The nanobody in this study covered a helical face of a PepSY domain-containing protein from Acinetobacter, along with the neighboring loop and strand. The helix presented a lysine and several glutamines, while the strand offered exposed backbone for hydrogen bonding.

Target sequence: MKFNIKKILTFLTLAISLAFFSNYMTNRDYKKNEKNIAQIFQQDTELHEKYGTIENYKLRKSGWYSGDSQEHTPYYYYHFYIKGNLKDGVIELKTYENQEKYAIKYIQ

Starting nanobody: QVQLQESGGGLVQAGGSLRLSCAASGSDFSDDVFGWYRQAPGKQREFVAISSATGTNYAGSVKGRFTISRDNAKNTVYLQMNSLEPEDTAVYYCNVPEDSTFYWGQGTQVTVSA

The predicted pose of the binder on its target:
Amino acid sequence: MKFNIKKILTFLTLAISLAFFSNYMTNRDYKKNEKNIAQIFQQDTELHEKYGTIENYKLRKSGWYSGDSQEHTPYYYYHFYIKGNLKDGVIELKTYENQEKYAIKYIQ
Amino acid sequence: QVQLQESGGGLVQAGGSLRLSCAASGSDFSDDVFGWYRQAPGKQREFVAISSATGTNYAGSVKGRFTISRDNAKNTVYLQMNSLEPEDTAVYYCNVPEDSTFYWGQGTQVTVSA
């Protein structure tokens, strides 16, 4: 079976471009909110009760949700690996544009 | 890379005041989010106050009594503690997150006697 090498190269180019775009979007959202996220991790008492003194954290995944007809408030979501002196774990952090509140879900 | 040194702790009677200092080096001071924490004997370290470019925040138990501030010229963060109570007795730590790593000072002891 002969495949058009031009079509194969086109698919590979598109896949590479999508990967770069996805990585760019993830980094942009995190950079925009990086200081606010650090502030949340400094002040949240339940986080420190669960993990102890936080040593570092690593972003695993992030994105943005525009809301829906039931939830009209857009939010950013982040999955972090948390390294603490009592315990390590994974959390989901939600932050809301133009609002002070946030939510943390403990994944483990 | 980042180094923090707390000072200003000591013994004080209830109702008194104390000012803690945290000297920072190796940080991007004006843009960093500095926090104060404390750890009483047998307890976990707890949040006290933070200072960021957008403002400050305090734990409920110290709000109205403690004030965090900074002096960018001296690369120093302060914690002014007023109306001290015996329950405020703890080792006080400052911290700063840099590159997703929390840097901590060695702590300064505050003891409030009845």

Residues are numbered sequentially along each chain, not by an antibody scheme. All structures and outcomes here were predicted by models, and none was checked by experiment.

## Design 1: S100G

The binder's CDR3 residue Ser100 hydrogen-bonded to target Tyr30, packed against target Tyr57 and paired with its backbone. S100G was computed to be favorable and became the running best. Glycine kept only the backbone pairing, and binder Asp31 lost a backbone hydrogen bond to target Lys35. The contacts do not explain the gain, but they suggest that serine's side chain was dispensable.

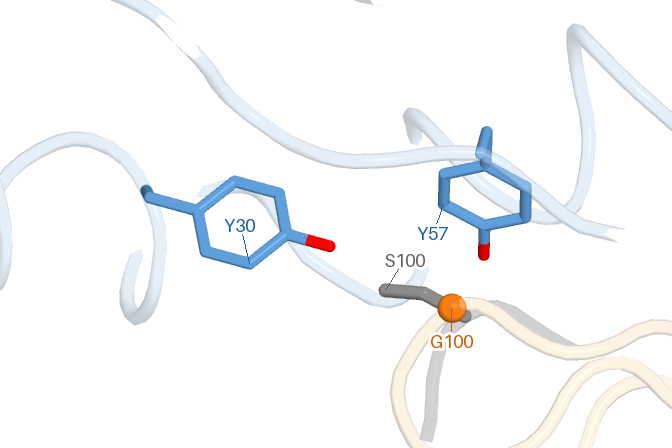
S100G beside target Tyr30 and Tyr57, with the old side chain gray, the new one orange and target residues blue. Dashes in these pictures mark polar contacts in a single prediction; the text follows the consensus of the predictions, so the two can differ.

## Design 2: P97A

Pro97, also in CDR3, rested against target Ala38, Gln42 and Tyr57. The P97A design ranked about level with the running best and was set aside. Alanine reached only Tyr57, so the ring's packing on the helix apparently contributed little.

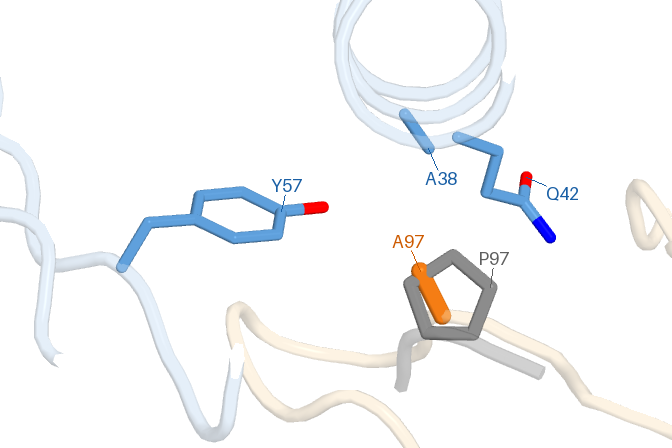
P97A with target Ala38, Gln42 and Tyr57.

## Design 3: D32G

D32G removed a CDR1 aspartate that formed a salt bridge with target Lys35. The prediction hardly moved, and Asp32 stayed. Glycine only grazed the lysine. Surface salt bridges often add little because water solvates the separated charges well, which may have applied here.

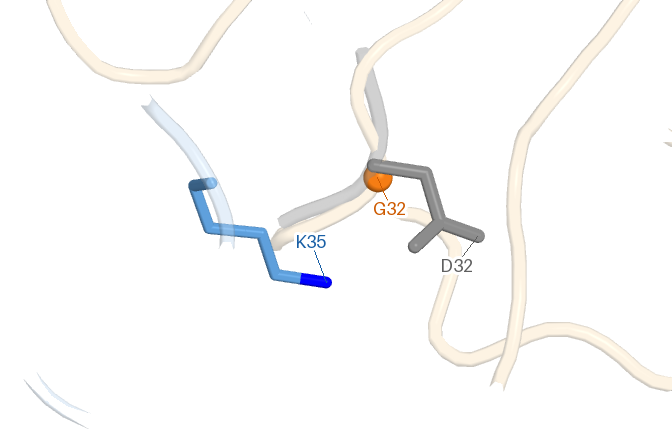
D32G beside target Lys35.

## Design 4: V33L

Val33 in CDR1 packed on target Gln39 and Gln42, and its backbone hydrogen-bonded to Gln42. V33L was computed to be neutral and was not kept. Leucine extended the packing to target Ala38 but lost the hydrogen bond, changes that may have offset each other.

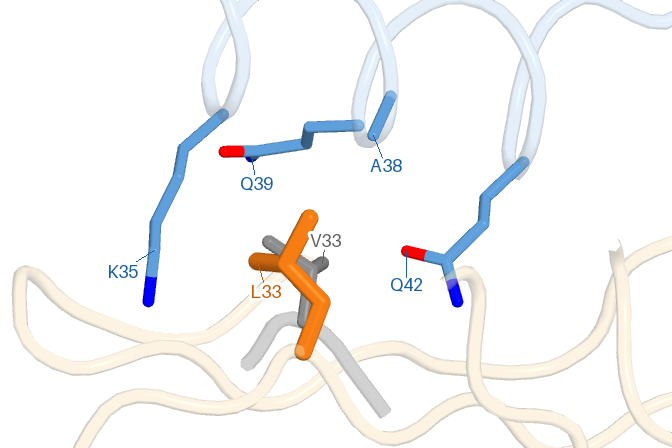
V33L with target Lys35, Ala38, Gln39 and Gln42.

## Design 5: F102I

The CDR3 ring of Phe102 lay between helix and strand, touching target Phe41, Gln42, Ile54 and Tyr57, while its backbone paired with target Glu55. F102I gave a predicted loss, so phenylalanine remained. Isoleucine preserved the backbone pairing and the contacts with Ile54 and Tyr57, but no longer reached Phe41 or Gln42. Hydrophobicity alone seemed insufficient: spanning this site probably required the longer, flat ring.

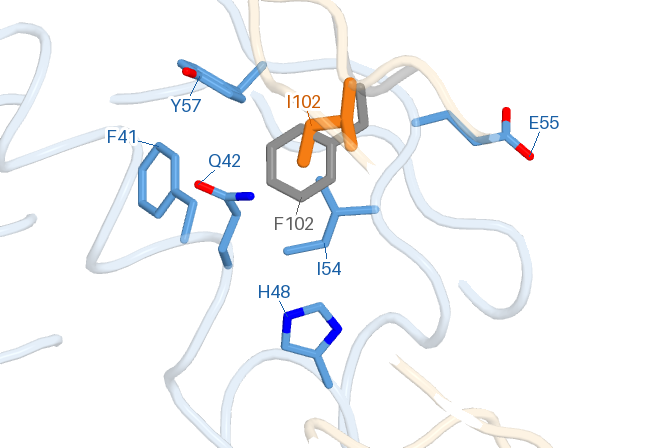
F102I among target Phe41, Gln42, His48, Ile54, Glu55 and Tyr57.

## Design 6: T101L

The adjacent binder residue, Thr101, made only glancing contact with target Glu55 and Asn56. With T101L, the nanobody was expected to be a much weaker binder, and the mutation was dropped. No reliable bound arrangement emerged, so the cause is uncertain. Threonine's branched side chain favors extended backbone, and it may have supported the pairing made by its neighbors on either side.

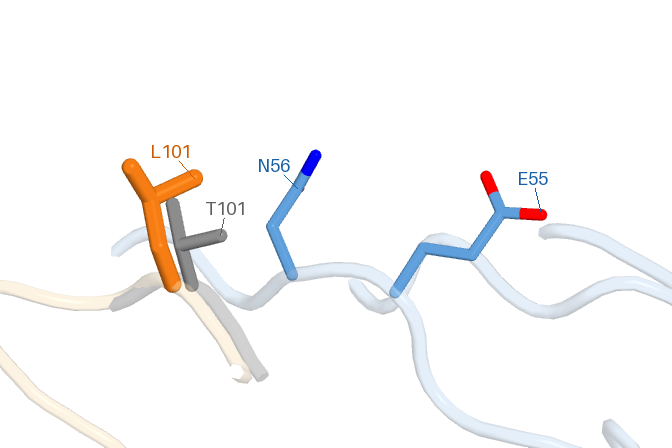
T101L near target Glu55 and Asn56.

## Design 7: I50N

I50N put an amide in CDR2 where isoleucine had packed against target Gln39, Gln42 and Gln43. This brought a large predicted gain and a new running best.

Asn50 hydrogen-bonded to each of these glutamines and to the backbone of Gln39. Binder Gly55 also gained a backbone hydrogen bond to Gln39, although Val33 lost its contacts with Gln42 and binder Tyr37 lost a hydrogen bond to target His48. An amide both donates and accepts hydrogen bonds, so asparagine probably satisfied polar groups that isoleucine had merely covered.

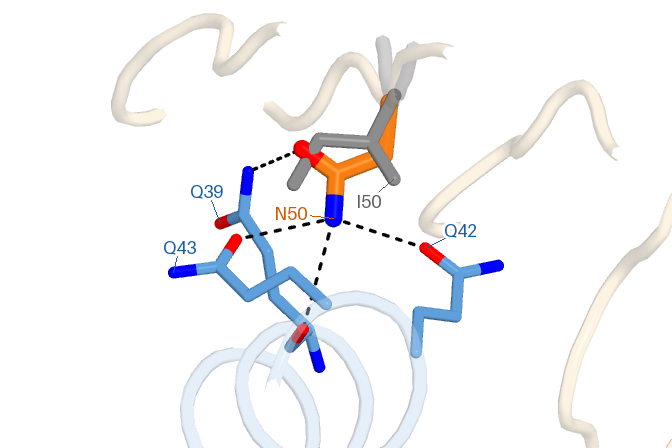
I50N facing target Gln39, Gln42 and Gln43.

## Design 8: G55S

Gly55 in CDR2 met target Gln39 through its backbone. G55S ranked neither higher nor lower to any clear degree, and glycine was retained. Serine kept that hydrogen bond and added a side-chain one, while binder Glu98 lost a salt bridge to target Lys35. The extra bond may simply have replaced one to water.

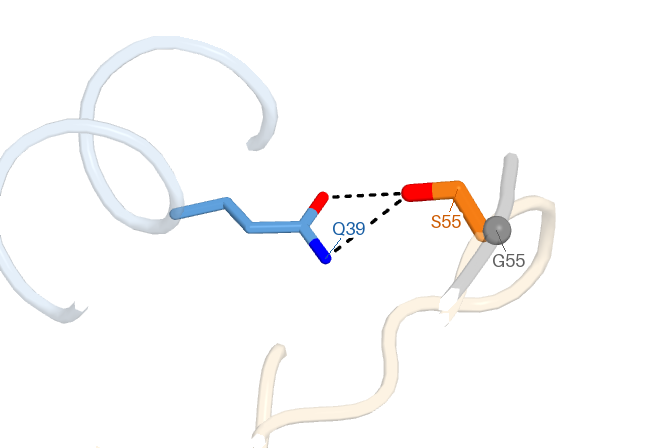
G55S beside target Gln39.

## Design 9: N57Y

The binder's Asn57, in CDR2, hydrogen-bonded to target Gln43 and packed against it. N57Y left the prediction essentially unchanged and was not adopted. Tyrosine kept the packing without the hydrogen bond, suggesting that this bond was expendable.

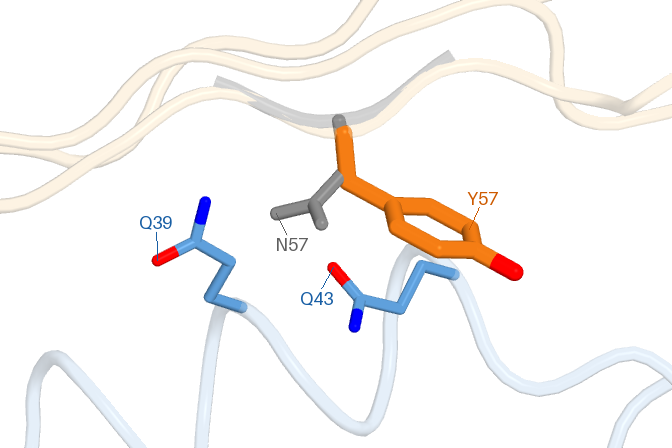
N57Y near target Gln39 and Gln43.

## Design 10: N57V

N57V replaced the same asparagine, the partner of target Gln43, with a small nonpolar residue. It too was computed to be neutral, leaving Asn57 in place. Valine, like tyrosine, simply packed on Gln43, so this position appeared tolerant of both size and polarity.

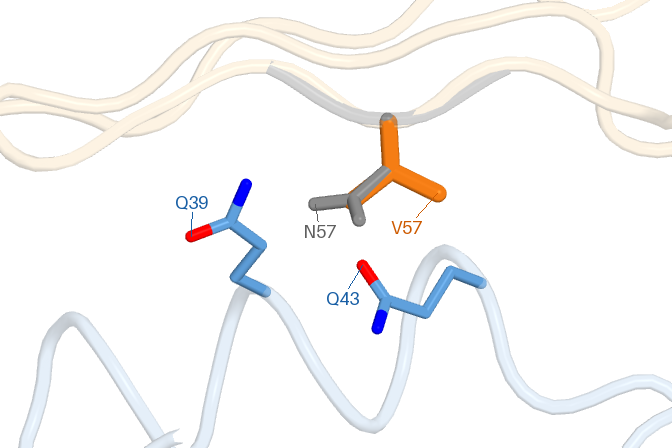
N57V near target Gln39 and Gln43.

## Design 11: N50H

N50H exchanged the binder asparagine that linked target Gln39, Gln42 and Gln43 for another polar residue. The design ranked lower and was discarded. Histidine packed on Gln39 and Gln43 but hydrogen-bonded only to Gln42, and binder Gly55 lost its bond to Gln39. Together with the isoleucine comparison, this suggests that the site needed the compact geometry of the amide as well as its polarity.

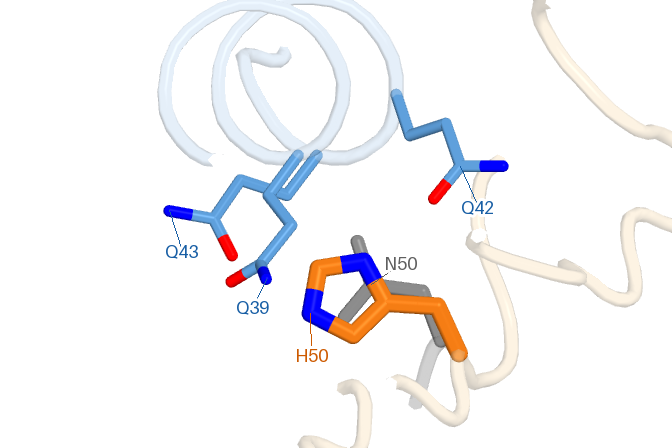
N50H facing target Gln39, Gln42 and Gln43.

## Design 12: V33Y

In the running best, binder Val33 now packed on target Lys35 and Gln39. Enlarging it with V33Y was computed to be unfavorable, and the mutation was not kept. Tyrosine packed on and hydrogen-bonded to Gln39, and its backbone bonded to Gln42, but binder Asn50 lost all contact with Gln39. The bulky ring probably competed with a better partner for that glutamine.

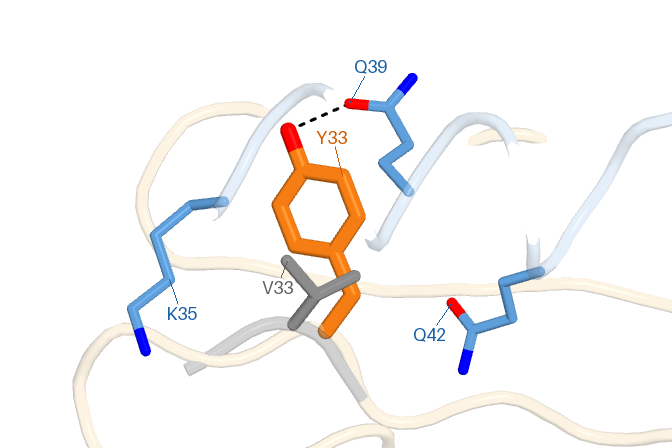
V33Y with target Lys35, Gln39 and Gln42.

## Design 13: V33P

V33P placed proline at the same CDR1 position, where valine touched target Lys35 and Gln39. The result was expected to be a stronger binder and became the running best.

Proline packed on target Ala38, Gln39 and Gln42 and made a backbone hydrogen bond to Gln42, leaving the Asn50 network intact. Elsewhere, binder Tyr37 shifted its packing from target His48 to Thr53, and binder Gly100 gained a backbone hydrogen bond to target Asn56. Leucine had touched the same helix residues without benefit, though before I50N, so packing alone may not explain the gain. Proline's restricted backbone may also have steadied the loop.

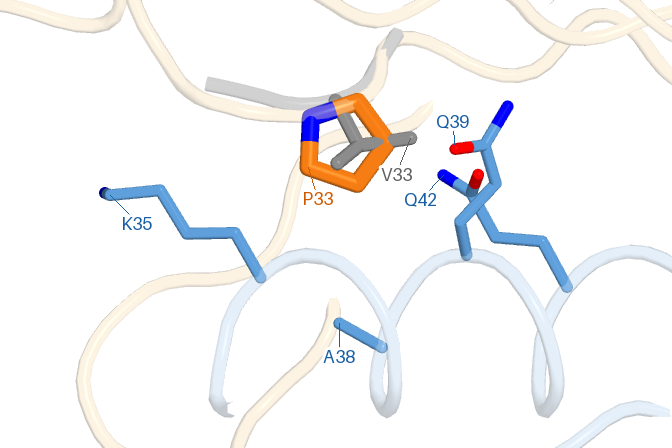
V33P with target Lys35, Ala38, Gln39 and Gln42.

## Design 14: G100R

Binder Gly100 used its backbone to hydrogen-bond with target Asn56 and Tyr57. G100R produced no clear predicted gain or loss, and glycine stayed. Arginine kept the Tyr57 pairing, packed on target Tyr30 and Tyr57, and hydrogen-bonded to Tyr30, but lost the Asn56 bond. Since a long side chain fitted, glycine's earlier advantage over serine was unlikely to reflect crowding alone.

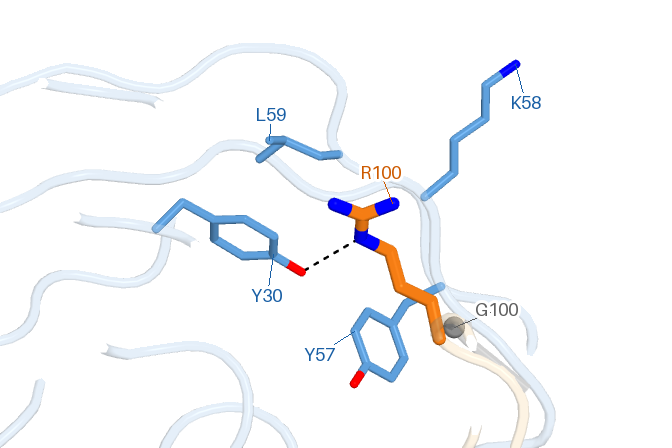
G100R near target Tyr30, Tyr57, Lys58 and Leu59.

## Design 15: S51V

Ser51 in CDR2 only brushed target Gln39. The S51V design ranked much the same as the running best and was set aside. Valine was equally peripheral, which probably left it little influence on the interface.

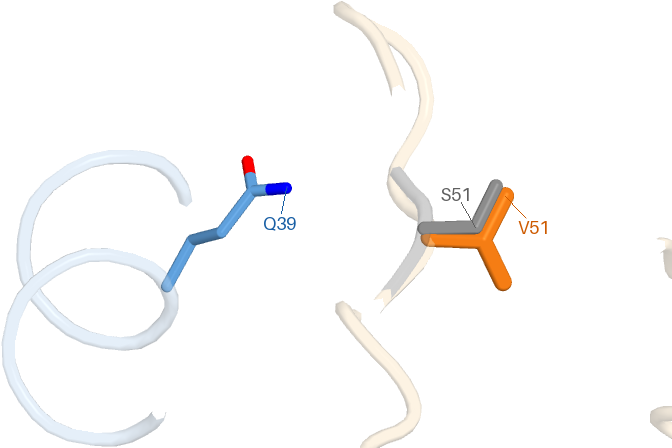
S51V near target Gln39.

## Design 16: D31E

D31E lengthened an acidic CDR1 side chain that packed against target Lys35. The computed effect was negligible, and Asp31 was retained. Glutamate made only marginal contact with the lysine, again suggesting that this edge of the interface mattered little.

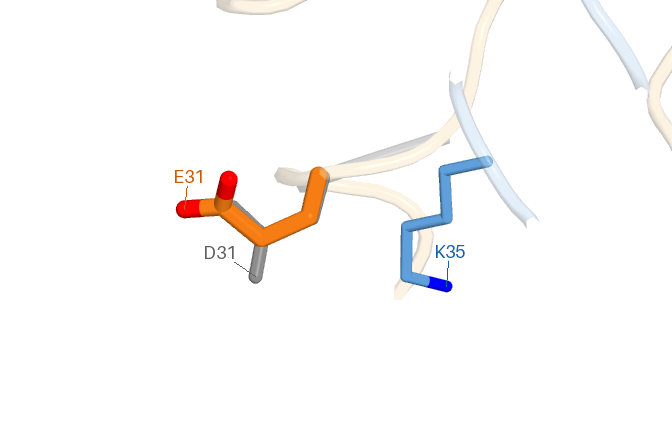
D31E beside target Lys35.

## The final design

The best design overall was design 13, carrying S100G, I50N and V33P. It was expected to be a much stronger binder than the starting nanobody, and its interface was predicted with confidence.

Final sequence: QVQLQESGGGLVQAGGSLRLSCAASGSDFSDDPFGWYRQAPGKQREFVANSSATGTNYAGSVKGRFTISRDNAKNTVYLQMNSLEPEDTAVYYCNVPEDGTFYWGQGTQVTVSA

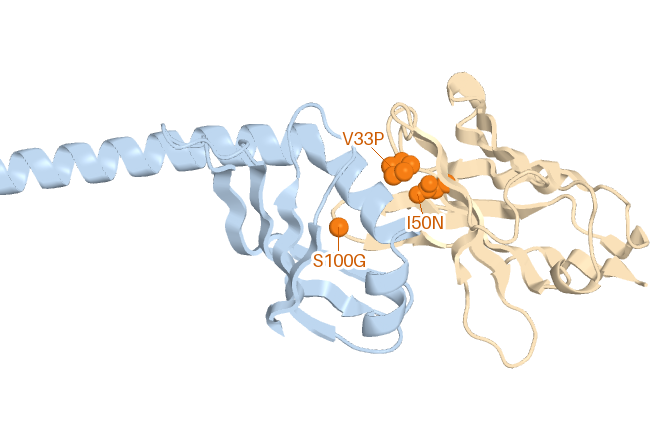
The final complex, with the target pale blue, the binder pale orange and the side chains that differ from the start as orange spheres.

## What this target wants

The predictions favored a compact amide at binder position 50, hydrogen-bonding to target Gln39, Gln42 and Gln43, over either isoleucine or histidine. Beside it, they favored proline at position 33, which covered the helix without displacing that amide. Framework Tyr37 and Phe47, along with Ser52 and Asn95, also contacted the glutamines, but were never varied.

Along the target's strand, the predictions favored backbone pairing from binder positions 100 and 102, with glycine or arginine at 100, threonine at 101 and phenylalanine at 102 reaching across to target Phe41. They disfavored leucine at 101 strongly, and also isoleucine at 102 and a bulky tyrosine at 33.

Binder positions 31, 32, 51, 55, 57 and 97 tolerated the mutations tried. Extra contacts alone brought no dependable predicted gain. The favored designs matched the glutamine cluster with a well-fitted polar partner and kept the aromatic contact between helix and strand.